User: The target is an ESAT-6-like protein from an unclassified Rhodococcus, and the binder is an antibody Fv.

Target sequence: MRTDVAHMHATATRVSVLADELWDDVESLRREAEAVMTMDWTGEASDSHAALWQEWVESARAVIGALSGDATLIHRAADQYDAAEVTSASAISKLNMD

Starting design: VH: QVQLQESGAEVMKPGASVKISCKATGYTFTSYRIEWVKQRPGHGLEWIGEINLGRDFPYYNEKFKGKATFTADTSSNTAYMQLSSLTSEDSAVYYCARSRGTLDYWGQGTTLTVSS VL: DIELTQSPATLSVTPGDSVSLSCRASQSIINMLHWYQQKSHESPRLLIKYASTLMSGIPSRFSGSGSGTDFTLSINSVETEDFGMYFCQQSYSSVYTFGGGTKLEIK

Modelled complex:
């Protein structure tokens, strides 16, 4: 049980790190794509690609936000699980006072 | 551990150029971006731009295009920002910071004074 | 550019008080909001990333909340070492911007 809580916290930390790495990759692609769109494309075709690109960026950011939120929720769940285990151990100890 | 060491304070005349250095230690230099930030009293913090060292790709805030130029030397783990055509508006503290999504470690700041 | 408006500009408190600092974005930035502390004559220090994720080594009396446009940094029982400037920063846009800051000072 304690090993499970420790693994939950370690997992949450790892998810937070992955969110940062994913963010860095998305930002790199966004900046490079913006440079290409402004230098090589002009007019309505460029505008259409910009709108589609913005939708893609919004979707990627939503995934990053969800990963960051999942890390927070896992930390909270691990803490609640730890608290419930202490409460249950207390209740079992009380019942076993034979 | 992770450290960003900036070059020392500079006093410059209008019209000159200056090059500020940011030496990184304690991590894999090319795995992070270097962000550059300007701080003036009464103007808060302004993001100048960044250089992606793994992709060798500088990206500038439009406000600073033509003013700032980012370069790096991966053999010495050092990033540089050159500021050109200096005016009194360029007097500020300049920070470098490493980034992989957020600016988690900052240099100590370089004070630039531009005076006639 | 995305504007970040911080309020109040100055917050005067006694150690032991609990406080909340506000950051409002001019458009939704989902949770791409980060909080920094800058003490006098020091570099900024990242406290909280993605609105609510506390950085390693930052005291648990600090917490962050919010999403979309309205964000809050909370300090439960302010300590003397907490006085200084607090900035929010967004990474939603390709152009990062900072809020104007909130000065936390002793009453």
């Amino acid at each position: 049980m304690r090993t499970d809580v420790a693994h939950m916290h370690a997992t949450a930390t790892r998810v937070s790190v992955l969110a940062d790495e994913l963010w860095d990759d998305v930002e790199s692609l966004r900046r490079e794509a913006e440079a290409v769109m402004t230098m090589d494309w002009t007019g309505e075709a460029s505008d259409s690609h910009a709108a589609l690109w913005q939708e893609w960026v919004e979707s990627a950011r939503a995934v990053i936000g969800a990963l960051s939120g999942d890390a927070t929720l896992i930390h909270r769940a691990a803490d609640q699980y730890d608290a419930a285990e202490v409460t249950s151990a207390s209740a079992i100890s009380k019942l076993n006072m034979d | 551990q992770v450290q960003l060491q900036e070059s020392g304070a500079e006093v410059m005349k209008p019209g000159a150029s200056v090059k500020i250095s940011c030496k990184a230690t304690g991590y894999t230099f090319t795995s992070y971006r270097i962000e550059w930030v300007k701080q003036r009293p009464g103007h808060g913090l302004e993001w100048i731009g960044e250089i992606n060292l793994g992709r060798d790709f500088p990206y500038y805030n439009e406000k600073f295009k033509g003013k700032a130029t980012f370069t790096a030397d991966t053999s010495s783990n050092t990033a540089y920002m050159q500021l050109s055509s200096l005016t009194s508006e360029d007097s500020a503290v300049y920070y470098c910071a490493r980034s992989r999504g957020t600016l988690d470690y900052w240099g100590q700041g370089t004070t630039l004074t531009v005076s006639s | 550019d995305i504007e970040l408006t911080q309020s109040p500009a100055t917050l005067s408190v006694t150690p032991g008080d609990s406080v909340s600092l506000s950051c409002r974005a001019s458009q939704s930035i989902i949770n791409m909001l980060h909080w920094y502390q800058q003490k006098s004559h020091e570099s900024p220090r990242l406290l909280i990333k993605y609105a609510s994720t506390l950085m390693s080594g930052i005291p648990s009396r600090f917490s962050g909340s919010g999403s979309g446009t309205d964000f809050t940094l909370s300090i439960n029982s302010v300590e003397t070492e907490d006085f200084g400037m607090y900035f929010c920063q967004q990474s939603y846009s390709s152009v990062y911007t900072f809020g104007g800051g909130t000065k936390l000072e002793i009453k």

How does this design sit on the target?

Model: The prediction cannot place it with any certainty, so it has no dependable contacts to describe. Each effect comes from comparing predicted interfaces, so structures and outcomes alike are computed, not measured.

Binder residues carry HC for the heavy chain or LC for the light chain, and residues without a chain label are the target's. Numbering runs sequentially along each chain. Every candidate is built on, and compared with, the best design so far, called the baseline.

User: What does R to E at position 33 of the HC do?

Model: It is predicted to be harmless but no help, so the baseline stays. The swap reverses a charge in CDR-H1, but neither version has a reliable placement from which to read contacts.

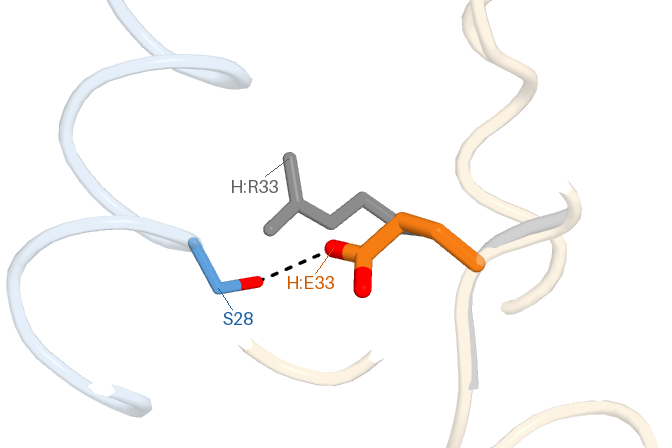
HC R to E at position 33 near target S28, with the old binder laid onto the new pose, the old side chain gray, the new one orange and the target blue. Here and below, any dashes link polar atoms that lie close in one sampled model; the text counts only contacts that most of the models share.

User: And K to P at position 49 of the LC?

Model: This candidate is predicted to bind worse and is dropped. Proline removes a positive charge and constrains the framework backbone just before CDR-L2. Either could matter, but the docking is too uncertain to say.

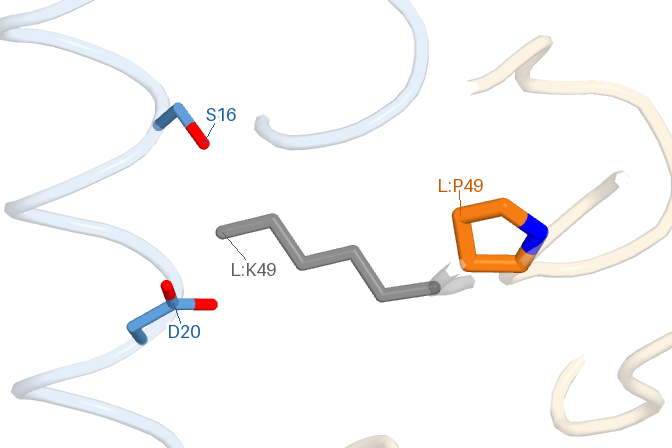
LC K to P at position 49, with target S16 and D20.

User: What about N to H at position 31 of the LC?

Model: The swap is computed to be neutral and is not kept. With either side chain at this CDR-L1 position, the binder has no settled place on the target.

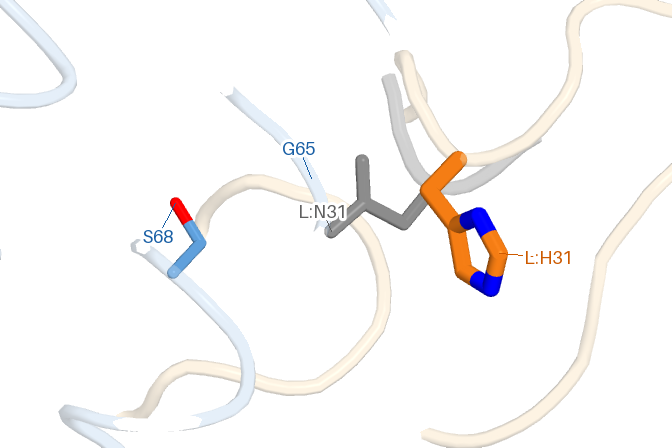
LC N to H at position 31, with target G65 and S68.

User: How does E to L at position 50 of the HC fare?

Model: Predicted binding is about the same, so HC E50 stays. Exchanging this CDR-H2 acid for a hydrophobic residue leaves the placement unresolved.

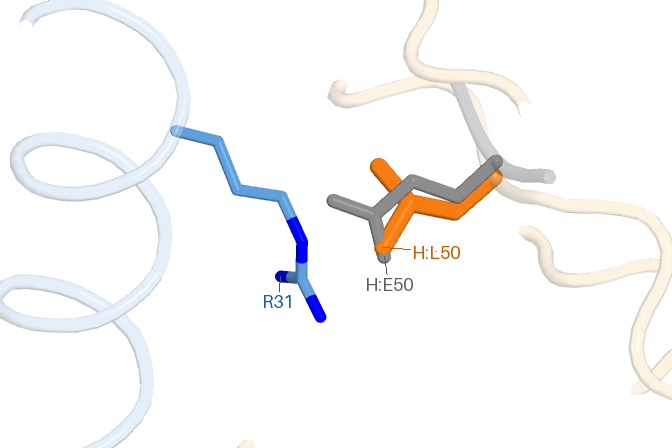
HC E to L at position 50, with target R31.

User: What if the LC takes M to F at position 32 and Y to F at position 50?

Model: The pair is predicted to bind far better and becomes the baseline. The binder now has a credible position on the target's helices. LC F32 in CDR-L1 rests against W23, R61 and I64, while LC F50 in CDR-L2 lies against I64 and S68. Nonpolar rings plausibly suit the hydrophobic surface around W23 and I64, though the gain cannot be assigned to either swap alone.

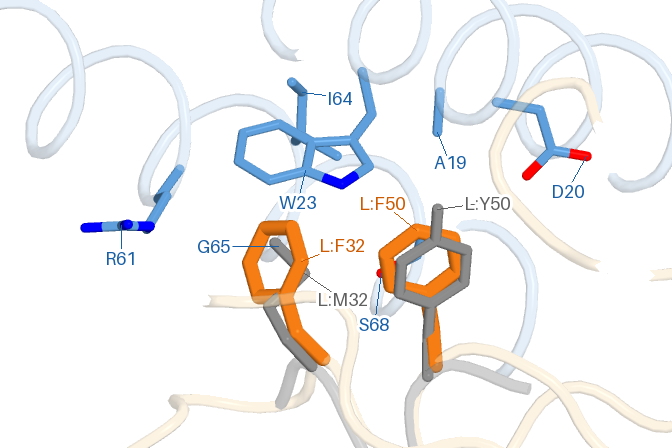
LC M to F at position 32 and Y to F at position 50, with target A19, D20, W23, R61, I64, G65 and S68.

User: What happens with F to K at position 57 of the HC?

Model: That is computed to be unfavorable, and the baseline holds. HC F57 in CDR-H2 covers R31, E32 and A35, whereas lysine finds no lasting partner. HC R33 gains contacts with D24 and S28, but hydrogen bonds to E34, W23 and R30 disappear elsewhere. A flat ring probably fits this helix face better than a flexible, charged chain.

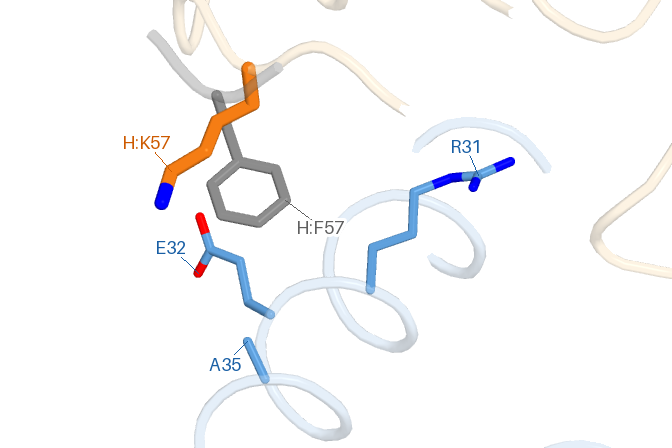
HC F to K at position 57, with target R31, E32 and A35.

User: And T to N at position 53 of the LC?

Model: It is predicted to be helpful and joins the baseline. In CDR-L2, LC T53 hydrogen-bonds to T72, while LC N53 bonds to S16 instead. The amide reaches farther than threonine's hydroxyl, which may give it a better choice of polar partners.

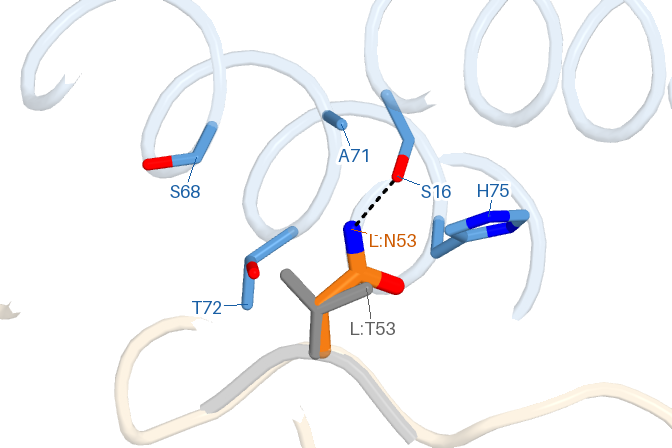
LC T to N at position 53, with target S16, S68, A71, T72 and H75.

User: How about R to H at position 33 with Y to Q at position 59, both in the HC?

Model: Together they are computed to be strongly unfavorable, so neither is kept. HC R33 forms salt bridges with D24 and E27, despite lying near the positive R31. Histidine only touches and hydrogen-bonds to D24. In CDR-H2, HC Y59 leans on R31 and bonds to E34, while glutamine engages R31 alone. New salt bridges from HC R100 to D24 and D25 apparently do not compensate. Lost charge pairing at HC position 33 may contribute, but the swaps cannot be separated.

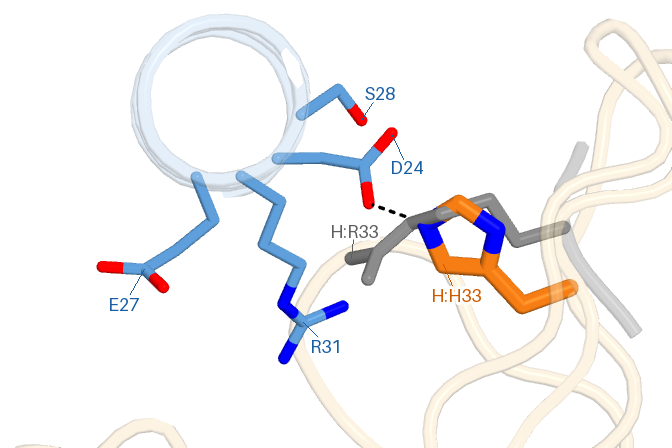
HC R to H at position 33, with target D24, E27, S28 and R31.

User: What does Y to D at position 59 of the HC do?

Model: This swap is predicted to be harmless, with no gain, so tyrosine stays. Aspartate remains against R31 and adds a salt bridge to it, but gives up the hydrogen bond to E34. Nearby, HC R33 loses its bridge to E27 and picks up other contacts. The gains and losses seem to cancel.

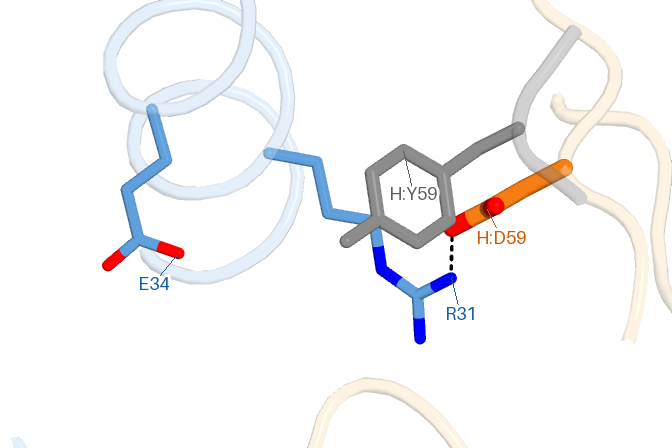
HC Y to D at position 59, with target R31 and E34.

User: And F to V at position 32 of the LC?

Model: The candidate is predicted to bind far worse and is discarded. LC F32 spans W23, R61 and I64, but valine reaches only W23. Its neighbours suffer too, as LC I30 leaves R61 and LC N31 loses its bond to S68. Since this is a lone swap, it suggests that the ring's size supports the surrounding interface.

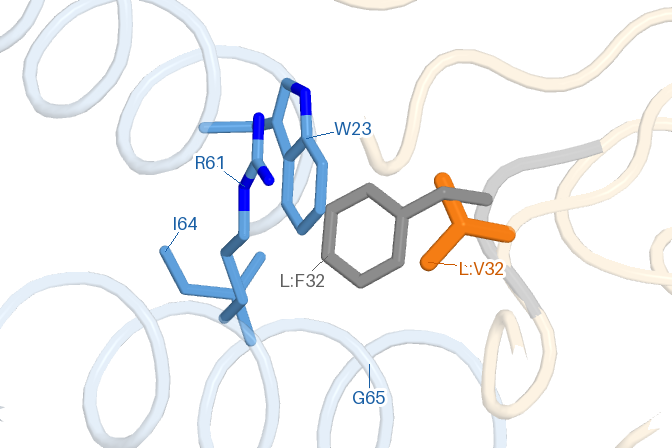
LC F to V at position 32, with target W23, R61, I64 and G65.

User: What about R to Y at position 100 of the HC, plus K to H at position 49 of the LC?

Model: The combination is predicted to be harmful and is left behind. HC R100 in CDR-H3 lies along E21 and D24 and forms a salt bridge with E21, whereas tyrosine simply rests on E21. LC K49 bonds to S16 and pairs with the charge of D20, while histidine offers them only hydrogen bonds. Each swap removes a positive charge facing an acidic stretch, so either could account for the loss.

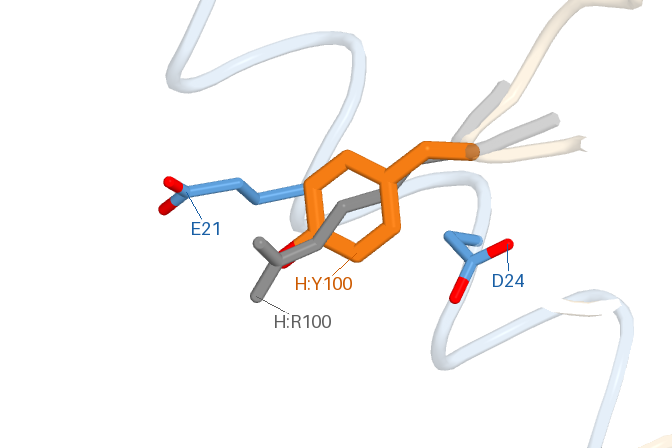
HC R to Y at position 100, with target E21 and D24.

User: Suppose the LC takes F to L at position 32 and S to F at position 52?

Model: Predicted binding is far worse, and the baseline stands. LC L32 keeps W23 and R61 but misses I64. In CDR-L2, LC F52 presses against G69 and T72 without serine's hydrogen bond to T72. The LC S91 backbone also loses its bond to W23. Losing I64 echoes the valine candidate, although here both swaps may share the blame.

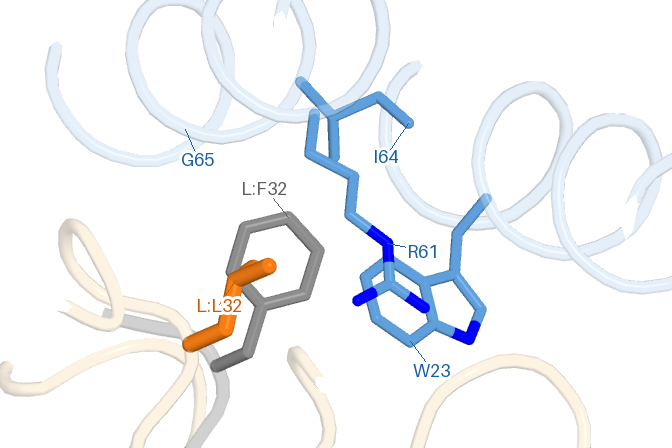
LC F to L at position 32, with target W23, R61, I64 and G65.

User: How does I to P at position 30 of the LC turn out?

Model: It is computed to be very unfavorable and is dropped. LC I30 sits against R61, while proline makes no consistent contact. The bond from LC N31 to S68 and the bridge from HC R33 to E27 also go. Beyond the lost packing, proline may distort CDR-L1.

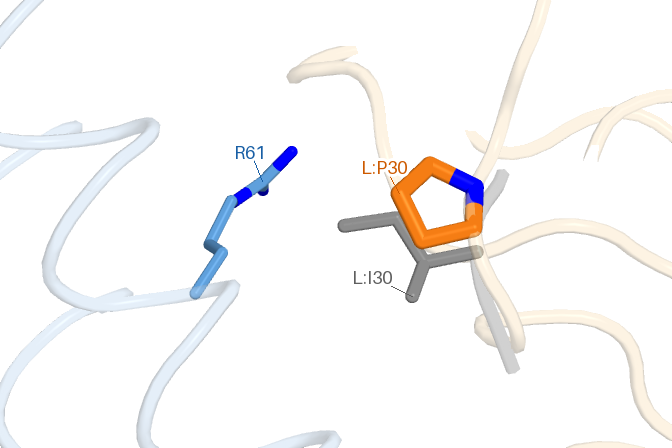
LC I to P at position 30, with target R61.

User: And F to D at position 57 of the HC, with I to W at position 30 of the LC?

Model: This pair is predicted to be very harmful, so neither carries forward. HC D57 loses the ring's hold on R31 and E32. LC W30 leaves R61, instead touching A62 and hydrogen-bonding to E58, and LC S94 loses its bond to R30. The result fits the earlier losses of packing at both positions, without showing which matters more.

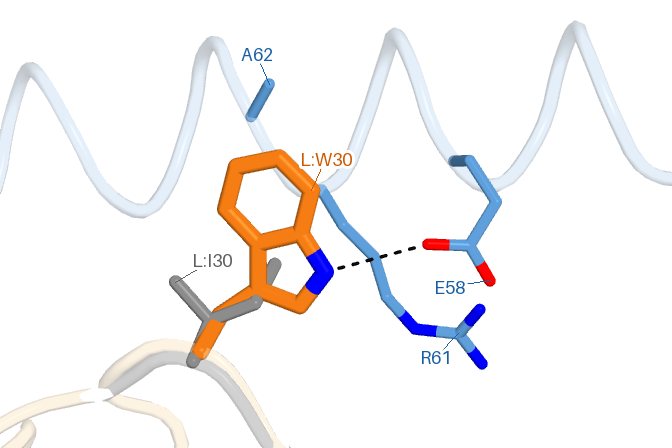
LC I to W at position 30, with target E58, R61 and A62.

User: What does Y to R at position 59 of the HC do?

Model: With arginine the design is predicted to bind far worse, so tyrosine remains. The new side chain still meets R31, but brings a like charge close to it and drops the bond to E34. HC E50 also stops packing against R31. Repulsion is a likely cause, since aspartate gives up the same E34 bond and is tolerated.

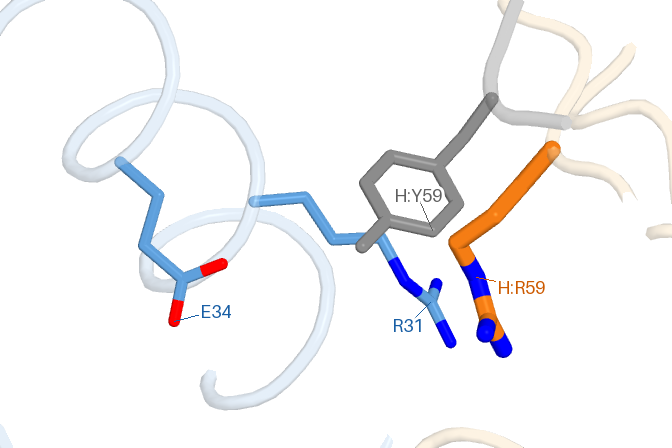
HC Y to R at position 59, with target R31 and E34.

User: What about S to Y at position 99 of the HC?

Model: The swap is computed to be favorable, making this the new baseline. HC S99 in CDR-H3 only grazes D24, whereas tyrosine lies against E27 and hydrogen-bonds to it. LC N53 also gains a bond to the T72 backbone. The larger side chain seems to span a gap that serine cannot.

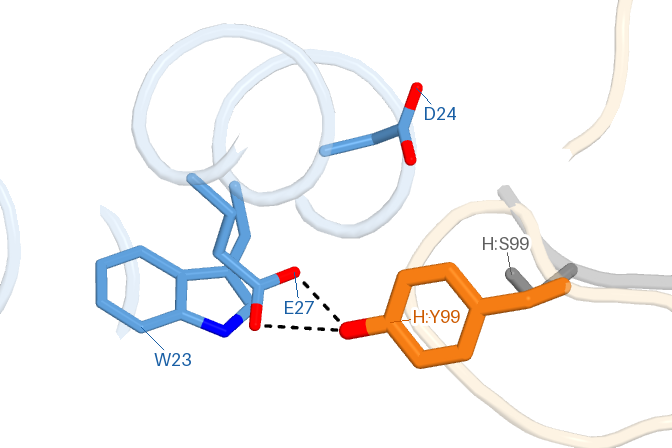
HC S to Y at position 99, with target W23, D24 and E27.

User: And G to N at position 101 of the HC, with F to Y at position 32 of the LC?

Model: They are predicted to be very harmful together and are not kept. HC G101 just brushes D20, W23 and D24, while asparagine presses on D20 and W23 and bonds to D24 and the D20 backbone. LC Y32 retains W23 and R61 but loses I64. Despite some gains elsewhere, HC R33 loses its bridges to D24 and E27, and HC Y99 its bond to E27. Asparagine may crowd the interface, or the added hydroxyl may suit the hydrophobic patch poorly.

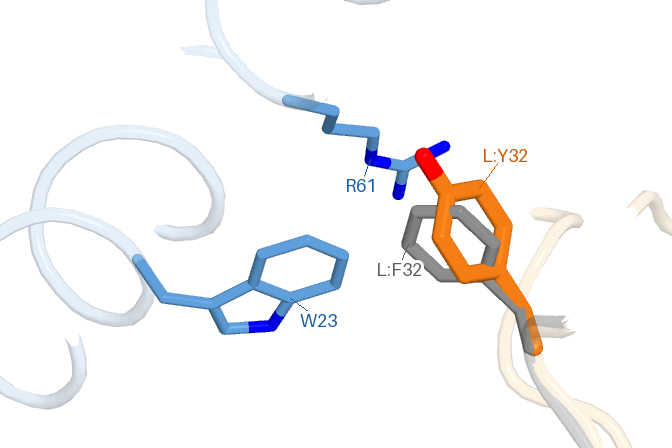
LC F to Y at position 32, with target W23 and R61 and the old binder laid onto the new pose.

User: How does S to I at position 52 of the LC fare?

Model: It is predicted to bind worse, so serine stays. Isoleucine still touches T72, but its side chain cannot hydrogen-bond. Some bonds form elsewhere, while HC R100 loses its packing against E21 and D24. A small polar residue probably suits this spot better.

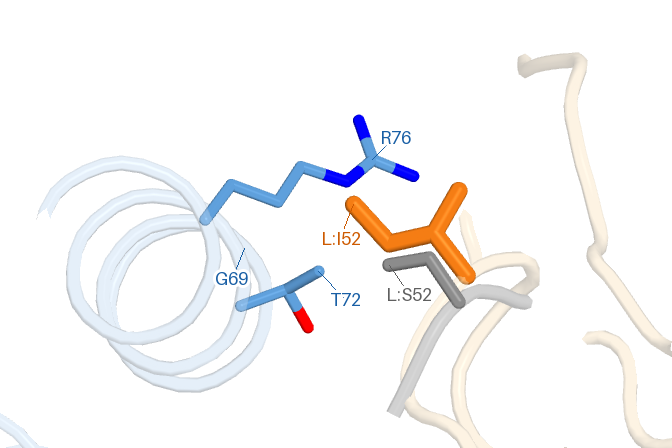
LC S to I at position 52, with target G69, T72 and R76.

User: Which design comes out best overall?

Model: It is the one with HC Y99 and LC F32, F50 and N53. It is predicted to bind far better than the start, with moderate confidence in the modelled interface.

Final design: VH: QVQLQESGAEVMKPGASVKISCKATGYTFTSYRIEWVKQRPGHGLEWIGEINLGRDFPYYNEKFKGKATFTADTSSNTAYMQLSSLTSEDSAVYYCARYRGTLDYWGQGTTLTVSS VL: DIELTQSPATLSVTPGDSVSLSCRASQSIINFLHWYQQKSHESPRLLIKFASNLMSGIPSRFSGSGSGTDFTLSINSVETEDFGMYFCQQSYSSVYTFGGGTKLEIK

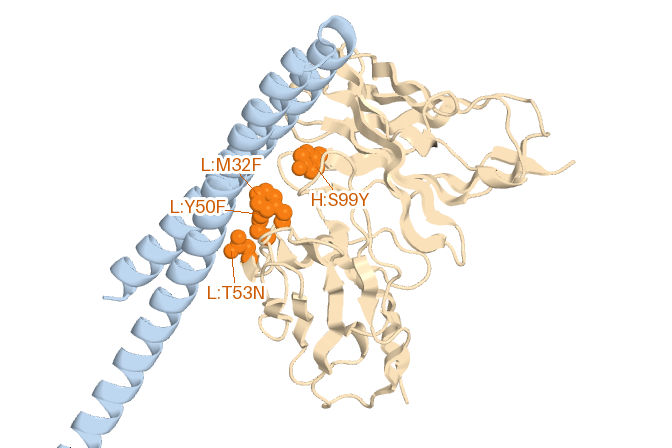
The whole final complex, with the target pale blue, the binder pale orange and side chains that differ from the start as orange spheres.

User: So what does this target want from a binder?

Model: The predictions favor nonpolar packing around W23, R61 and I64. The clearest support is for LC F32 and LC I30, with LC F50 alongside but never tested alone. Near S16 and T72, they favor compact hydrogen-bonding residues, LC S52 and LC N53.

Along the acidic stretch from D20 to E27, they favor HC Y99 reaching E27. They also appear to favor positive charges at HC R33, HC R100 and LC K49, though that evidence comes mainly from paired swaps. Around R31, they favor a ring at HC position 57 and tyrosine or aspartate at HC position 59.

They argue against a positive charge at HC position 59, a charged replacement for HC F57, proline at LC position 30 or 49, a smaller side chain at LC position 32, and hydrophobic bulk at LC position 52.